The target is endonuclease I from Megasphaera, possibly a single domain of it.

Target sequence: MHKNKRGTRSKYEETLLQNLKDRSVSFAYEQYSLKYTVEHTYTPDFVLPNGIIVEAKDGEGGYAHVGKSSYYRGSLDSAARGKMLRIKKLYPNLDIRFVFRTDQTLHSLGKKCSTWCKEHGFKYHIGDSIPDSWLKEEPKDTEGLLLKKRKEK

Starting binder, a 70-residue minibinder: SREEYERMVDRFLERAKEAGMSEDEMSKAFTRLLNRLFGDEGPSHEYVKMLFDKLDRAQDAMVERDLAAQ

The predicted pose of the binder on its target:
Amino acid sequence: MHKNKRGTRSKYEETLLQNLKDRSVSFAYEQYSLKYTVEHTYTPDFVLPNGIIVEAKDGEGGYAHVGKSSYYRGSLDSAARGKMLRIKKLYPNLDIRFVFRTDQTLHSLGKKCSTWCKEHGFKYHIGDSIPDSWLKEEPKDTEGLLLKKRKEK
Amino acid sequence: SREEYERMVDRFLERAKEAGMSEDEMSKAFTRLLNRLFGDEGPSHEYVKMLFDKLDRAQDAMVERDLAAQ
């Protein structure tokens, strides 16, 4: 005799389960899953005239607040890192680079932003300007970039 | 207890990874969960650091898993 358990199953679902059991029909209940996707977008800070894409990290954001406590995660936190790695995989033709105001240490990894960039094949610059040498490079493949809609007037 | 909070945090992180939540959505939902658990007082600085280190490791692992599956 199966007892109804509250919390994970509605009474209606119990009715259907019991009907199947009464009819001696085998079934699977909550034993399978399907994956589905929701698309997200990334808007880079700058696209240079030659197609170099620049993500700027100023080191100012990245605070989390839990009650009266606050914790600084940094501007190149795990969410930002994950997004950039996913974008790089999806668009291997794009030339995406970082400009960091300072070469901060990544909290949970114990390594510098520059070290992380080298490990994952991102070109980078530390400073308050985009290098002249980047502006002088030959045009890049920008396949995949979508121009955002602009409001009239 | 800390052990109960850590089990709830671990369960949240596993469910978020299974749902395919974006890292940004995951960070926001995680912060909301912690505020519900700790209320206005909040955890110590050391404890909040440990909890966000768990989030960081989970997000990095999720990316590695997803990219390896492609």
């Amino acid at each position: 005799m199966h007892k109804n358990k509250r919390g994970t199953r509605s009474k209606y679902e119990e009715t259907l389960l019991q009907n199947l059991k009464d009819r001696s029909v085998s079934f699977a209940y909550e034993q399978y899953s399907l994956k589905y996707t929701v698309e997200h977008t990334y808007t880079p800070d700058f696209v240079l005239p030659n197609g170099i894409i620049v993500e700027a990290k100023d080191g100012e954001g990245g605070y989390a607040h839990v009650g009266k406590s606050s914790y600084y995660r940094g501007s190149l936190d795990s969410a930002a890192r994950g997004k950039m790695l996913r974008i790089k995989k999806l668009y291997p033709n794009l030339d995406i680079r970082f400009v960091f105001r300072t070469d901060q240490t990544l909290h949970s990894l114990g390594k510098k932003c520059s070290t992380w960039c080298k490990e994952h094949g991102f070109k980078y610059h530390i400073g308050d300007s985009i290098p002249d040498s980047w502006l002088k490079e030959e045009p890049k493949d920008t396949e995949g970039l979508l121009l955002k809609k602009r409001k009239e007037k | 207890s800390r052990e109960e909070y850590e089990r709830m945090v671990d369960r949240f992180l596993e469910r978020a990874k299974e749902a395919g939540m974006s890292e940004d959505e995951m960070s926001k939902a995680f912060t909301r969960l912690l505020n519900r658990l700790f209320g206005d007082e909040g955890p110590s600085h050391e404890y909040v650091k440990m909890l966000f280190d768990k989030l960081d490791r989970a997000q990095d692992a999720m990316v590695e898993r997803d990219l390896a599956a492609q």

All structures and binding effects described here come from computation, and none is measured in a laboratory.

The binder engages mainly through its second and third helices and the loop between them. Its Leu34, Phe38, Pro43, Val48 and Phe52 gather around Val66 on a target strand, while its Asn35 hydrogen-bonds to the nearby target backbone. Midway along helix 3, binder Asp56 and Gln59 meet target Arg73 and Ser78. Farther on, binder Asp60, Val63, Asp66 and Leu67 follow the target helix bearing Arg81, Leu85, Arg86 and Lys89. This design is the first lead, and each variant is built on and compared with the current lead.

## Variant 1: p.Ser27Asn

With p.Ser27Asn in helix 2, predicted binding is essentially unchanged. Serine hydrogen-bonds to target Arg73, and asparagine does the same. Both offer an oxygen to the arginine, which may explain the tie. The starting design remains the lead.

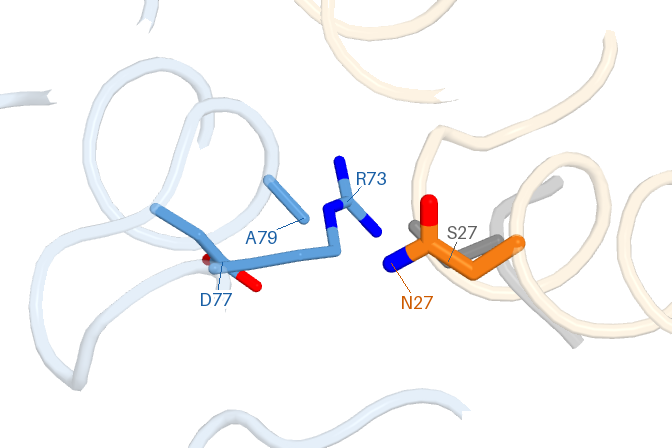
The p.Ser27Asn replacement beside target Arg73, Asp77 and Ala79, with the old side chain in gray, the new one in orange and target residues in blue. In every panel, a dashed line is a polar contact in that particular model; the description keeps to bonds found in a majority of the models.

## Variant 2: p.Lys49Ala and p.Leu67Phe

Together, p.Lys49Ala and p.Leu67Phe in helix 3 leave predicted affinity about level. Alanine still rests against target Tyr71, and phenylalanine covers target Leu85, Arg86 and Lys89 as leucine does. Both positions keep their partners despite the changes in size, though opposing effects could cancel. Neither replacement is kept.

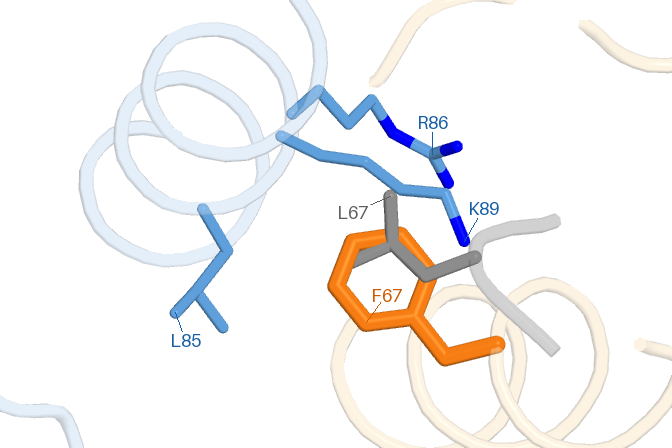
The p.Leu67Phe replacement with target Leu85, Arg86 and Lys89.

## Variant 3: p.Asp40Arg

The loop replacement p.Asp40Arg makes no appreciable difference to predicted binding. Position 40 hydrogen-bonds to target Lys68 backbone to backbone, a link that survives the charge reversal because it needs no particular side chain. Neighboring binder Glu41 gains a salt bridge to that lysine, but the lead stands.

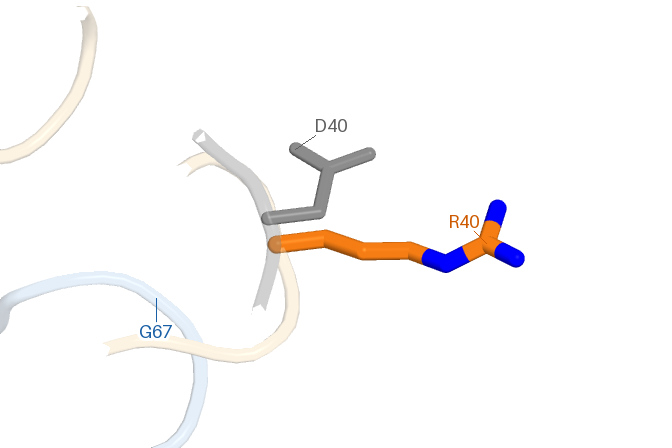
The p.Asp40Arg replacement near target Gly67.

## Variant 4: p.Leu34Ile and p.Asp56Lys

Combining p.Leu34Ile in helix 2 with p.Asp56Lys in helix 3 is expected to reduce affinity sharply. Isoleucine keeps leucine's contact with target Val66. Lysine still lies against target Ser78 and Ser108, but loses aspartate's hydrogen bonds to them and its salt bridge to target Arg73. Binder Ser27 and Gln59 also release Arg73, and binder Phe38 leaves Val66. A positive charge beside the arginine is the likelier cause, though neither replacement is tested alone. Both are dropped.

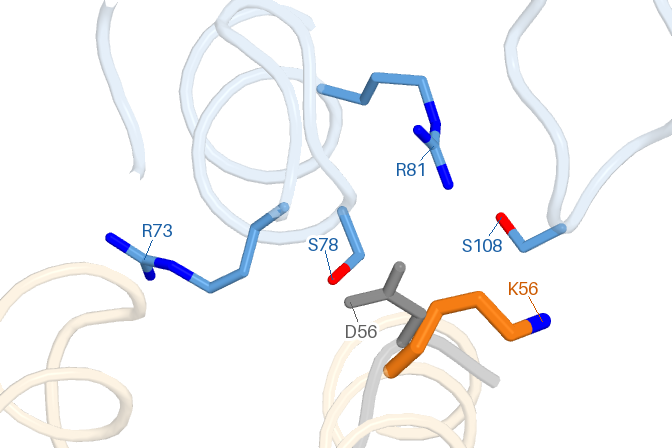
The p.Asp56Lys replacement among target Arg73, Ser78, Arg81 and Ser108.

## Variant 5: p.Pro43Trp and p.Leu67Lys

The pair p.Pro43Trp and p.Leu67Lys comes out far behind in the prediction. In the loop, proline touches target Val66 and makes a backbone hydrogen bond to target Ser69, whereas tryptophan finds no stable partner. Near the end of helix 3, lysine gives up leucine's packing on target Leu85, Arg86 and Lys89, only grazing the last. Its charge plausibly suits that basic patch poorly, but either change could contribute. The lead stays.

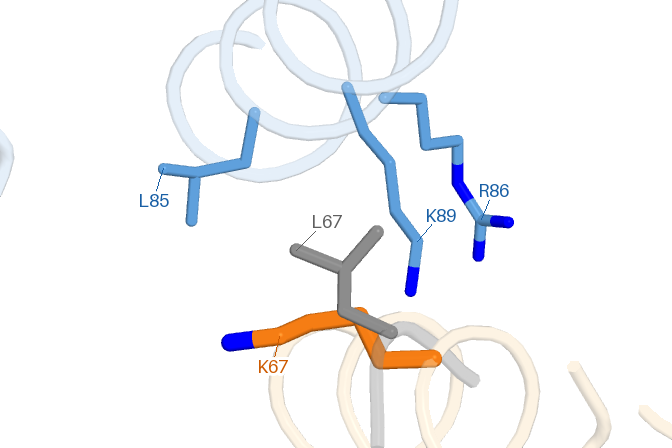
The p.Leu67Lys replacement opposite target Leu85, Arg86 and Lys89.

## Variant 6: p.Gln59Phe

Predicted binding is about the same after p.Gln59Phe in helix 3. Glutamine hydrogen-bonds to target Arg73, Ser78 and the Ala79 backbone, while phenylalanine merely leans on Ser78. New backbone hydrogen bonds, from binder Glu18 to target Tyr36 and from binder Gly20 to target His40, may offset the loss. Glutamine is retained.

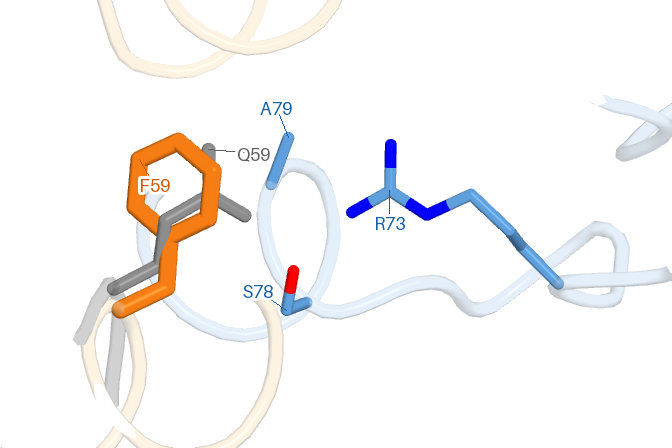
The p.Gln59Phe replacement with target Arg73, Ser78 and Ala79.

## Variant 7: p.Asp53Asn

Removing a charge from helix 3 with p.Asp53Asn has no clear effect on predicted affinity. Both side chains only brush target Tyr71 and Ser108, so the charge appears to contribute little. The lead is unchanged.

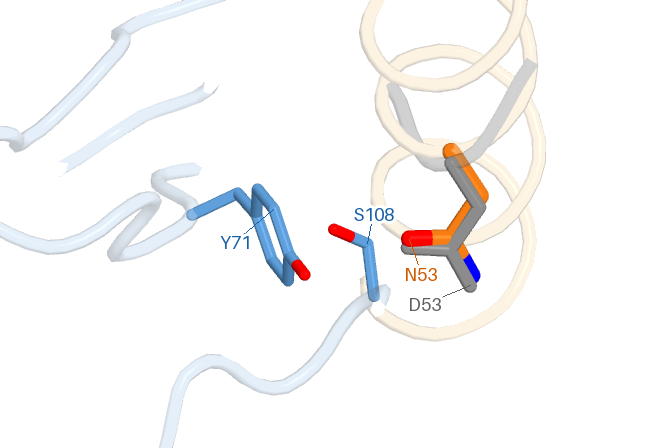
The p.Asp53Asn replacement near target Tyr71 and Ser108.

## Variant 8: p.Pro43Gln

On its own, p.Pro43Gln finishes level with the lead in the prediction. Glutamine loses proline's contacts with target Val66 and Ser69 and hardly reaches target Tyr71. Binder His45 settles against Tyr71, while binder Ser27, Phe38 and Lys49 lose contacts. The tie is not obvious from these changes, but it shows proline is replaceable. That makes lysine 67 more suspect in variant 5, without clearing the bulky tryptophan. Proline stays.

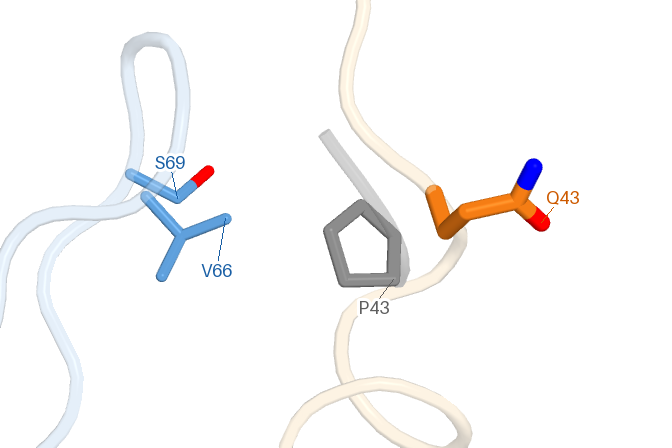
The p.Pro43Gln replacement with target Val66 and Ser69.

## Variant 9: p.Glu25Ala

Trimming helix 2 with p.Glu25Ala leaves predicted binding unchanged. Glutamate only skims target His40, and alanine has no lasting contact, so there seems little to lose here. The replacement is not adopted.

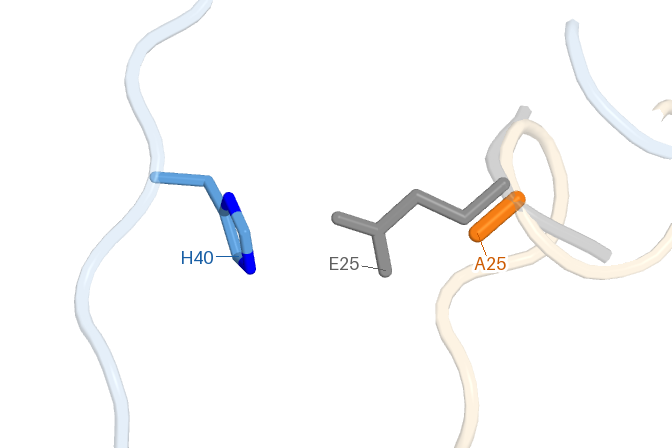
The p.Glu25Ala replacement near target His40.

## Variant 10: p.Glu23Pro and p.Ser44Arg

Introducing p.Glu23Pro with p.Ser44Arg is predicted to impair binding. At the start of helix 2, proline keeps the contact with target Ala79 but loses glutamate's salt bridge to target Arg86. In the loop, serine's faint contact with target Ser69 disappears with arginine. Losing the bridge with nothing in return could matter, as could adding positive charge near a basic target surface. The two cannot be separated, and both are discarded.

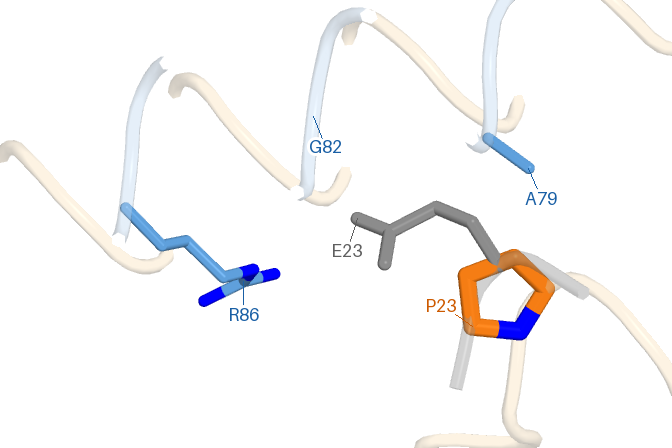
The p.Glu23Pro replacement with target Ala79, Gly82 and Arg86.

## Variant 11: p.Asp60Ala

Predicted affinity holds steady with p.Asp60Ala in helix 3. The salt bridge to target Arg81 disappears, and alanine only grazes target Ser78. Binder Asp56 now bonds to Ser78 through backbone. The Arg81 bridge looks dispensable, perhaps because water competes for such charge pairs. The starting design still leads.

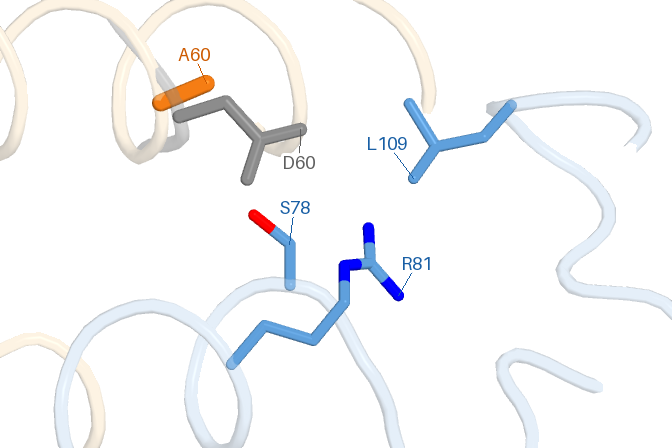
The p.Asp60Ala replacement with target Ser78, Arg81 and Leu109.

## Variant 12: p.Glu23Leu and p.Asp53Glu

The combination of p.Glu23Leu and p.Asp53Glu is expected to enhance affinity. Leucine gives up the salt bridge to target Arg86 but extends its packing from target Ala79 to Gly82, small residues that leave room for a nonpolar side chain. Binder Val63 takes over from binder Asp66 in lying against Arg86. Glutamate 53 makes only glancing contact with target Tyr71, so leucine is the more plausible contributor, although it is not isolated. Evidently the bridge lost in variant 10 is not essential. Both replacements enter the current lead.

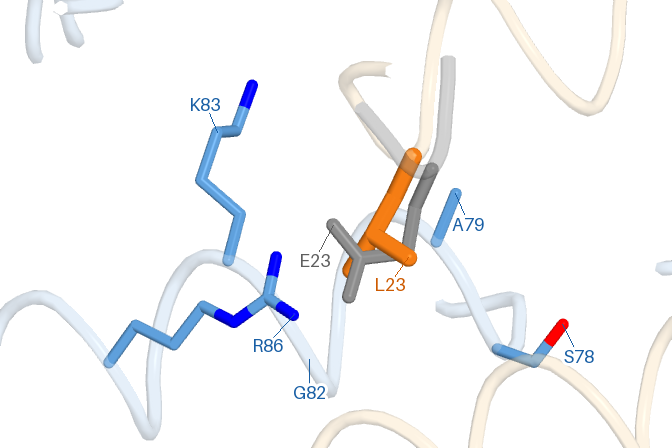
The p.Glu23Leu replacement with target Ser78, Ala79, Gly82, Lys83 and Arg86.

## Variant 13: p.Gln59Tyr

With p.Gln59Tyr, predicted binding is reduced. Tyrosine lies against target Ser78 but loses glutamine's hydrogen bonds to Ser78 and the Ala79 backbone. Despite gains elsewhere, binder Phe38 and Asp40 lose their contacts with target Val66 and Lys68. Phenylalanine is tolerated in variant 6, so an aromatic ring alone is an insufficient explanation. The added hydroxyl or the newer background with binder Leu23 may matter. The current lead keeps glutamine.

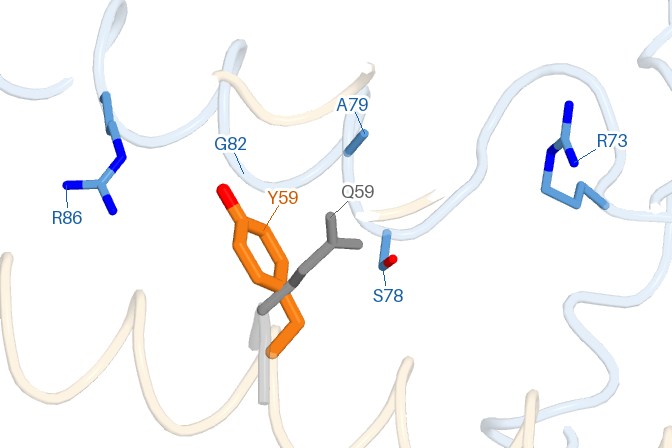
The p.Gln59Tyr replacement with target Arg73, Ser78, Ala79, Gly82 and Arg86.

## Variant 14: p.Gly42Asp and p.His45Asp

Paired, p.Gly42Asp and p.His45Asp come out behind in the prediction. Aspartate 42 turns a marginal loop contact into a salt bridge with target Lys68. At the start of helix 3, aspartate 45 hydrogen-bonds to target Ser69, replacing histidine's packing there and its bond to the target Ser70 backbone. Binder Asp40 loses its backbone link to Lys68, and binder Pro43 leaves target Val66. The new bridge apparently cannot make up for a poorer fit along the strand. Neither replacement is kept.

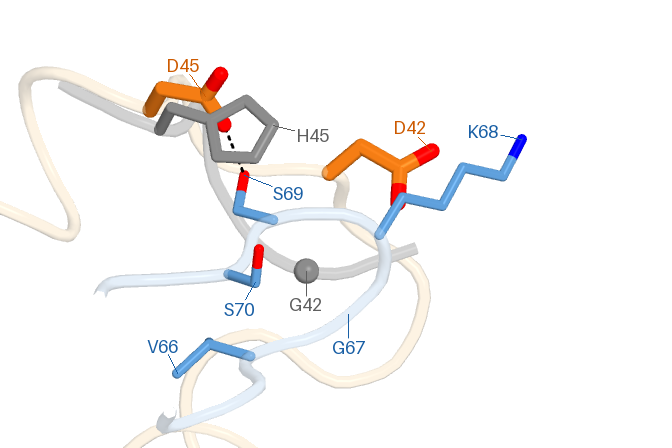
The p.Gly42Asp and p.His45Asp replacements along target Val66, Gly67, Lys68, Ser69 and Ser70.

## Variant 15: p.Arg15Glu

Reversing a charge in helix 1 with p.Arg15Glu leaves predicted binding much as it is. Neither side chain has a persistent target contact, which probably explains the indifference. The current lead stands.

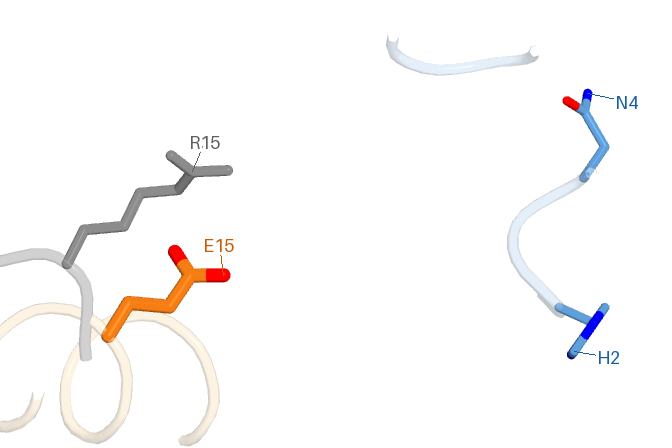
The p.Arg15Glu replacement, shown with target His2 and Asn4.

## Variant 16: p.His45Tyr and p.Leu55Asp

Together, p.His45Tyr and p.Leu55Asp in helix 3 are predicted to impair binding severely. The variant cannot be placed reliably on the target, so its contacts are unknown. In the current lead, His45 engages target Ser69 and Ser70, while Leu55 scarcely meets target Arg73. Tyrosine might crowd the strand, or aspartate might disturb the binder's own hydrophobic packing. Both are set aside.

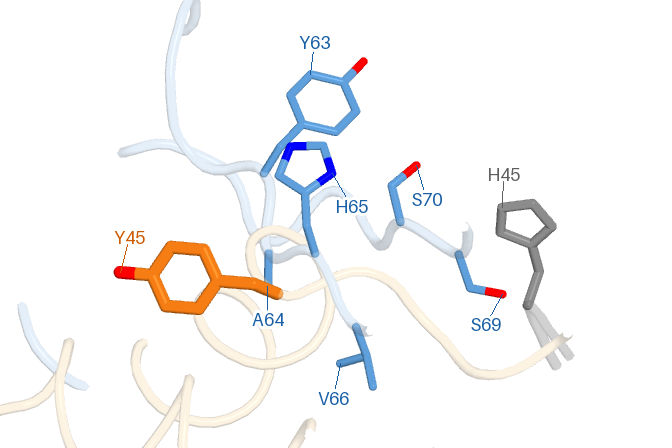
The p.His45Tyr replacement, laid onto the earlier design's pose, with target Tyr63, Ala64, His65, Val66, Ser69 and Ser70.

## Variant 17: p.Gln59Glu

The replacement p.Gln59Glu neither helps nor harms predicted binding appreciably. Glutamate keeps the hydrogen bond to target Ser78 and adds a salt bridge to target Arg73, but loses glutamine's contacts with target Ala79. This looks like an even trade, and the current lead is retained.

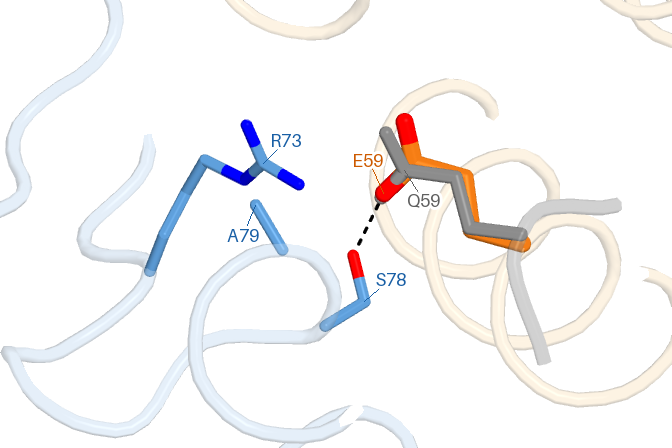
The p.Gln59Glu replacement with target Arg73, Ser78 and Ala79.

## Variant 18: p.Ser27Val

Predicted binding is improved by p.Ser27Val. In the current lead, serine has only slight contact with target Arg73 and Ala79, whereas valine sits against Arg73. Binder Ser22 and His45 gain backbone hydrogen bonds to target His40 and Ser69. Against that, binder Phe38, Asp40 and Val63 lose contacts, and binder Asp24 approaches the like-charged target Asp77. Since asparagine brings no gain on the starting design, nonpolar packing against the arginine may be what helps. Valine is carried forward.

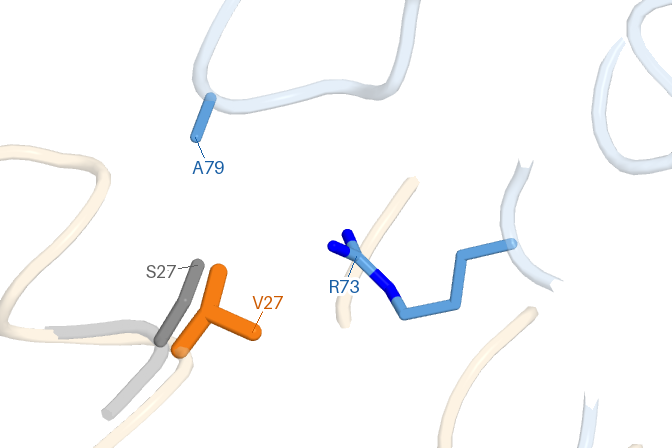
The p.Ser27Val replacement with target Arg73 and Ala79.

## The final design

Variant 18 is the best overall, combining p.Glu23Leu, p.Ser27Val and p.Asp53Glu. It comes out far ahead of the starting design in the prediction, and its interface is modelled with confidence.

Final sequence: SREEYERMVDRFLERAKEAGMSLDEMVKAFTRLLNRLFGDEGPSHEYVKMLFEKLDRAQDAMVERDLAAQ

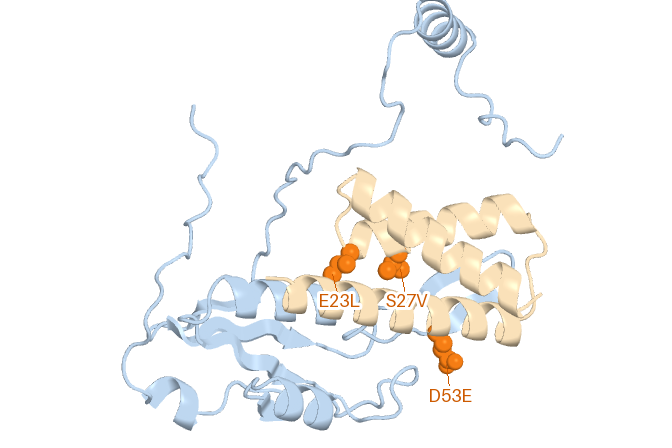
The final complex, with the target in pale blue, the binder in pale orange and side chains that differ from the start as orange spheres.

The predictions favor a binder that surrounds target Val66 with nonpolar side chains, here Leu34, Val48 and Phe52, and hydrogen-bonds along the adjoining target backbone through Asn35 and His45. At target Arg73, they favor an acid at binder position 56, which also bonds to target Ser78 and Ser108, and a small hydrophobic side chain at 27. Glutamine or glutamate suits position 59. Along the target helix, the preferred design has nonpolar residues at 23, 63 and 67, with phenylalanine apparently tolerated at 67.

Binder positions 15, 25, 40, 53 and 60 appear permissive, and an extra salt bridge is no guarantee of better predicted affinity. Tyrosine at 59 is disfavored in the improved background. Lysine at 56 or 67, proline at 23, aspartate at 55 and changes to Gly42 or His45 also look best avoided, though each is seen only alongside another replacement.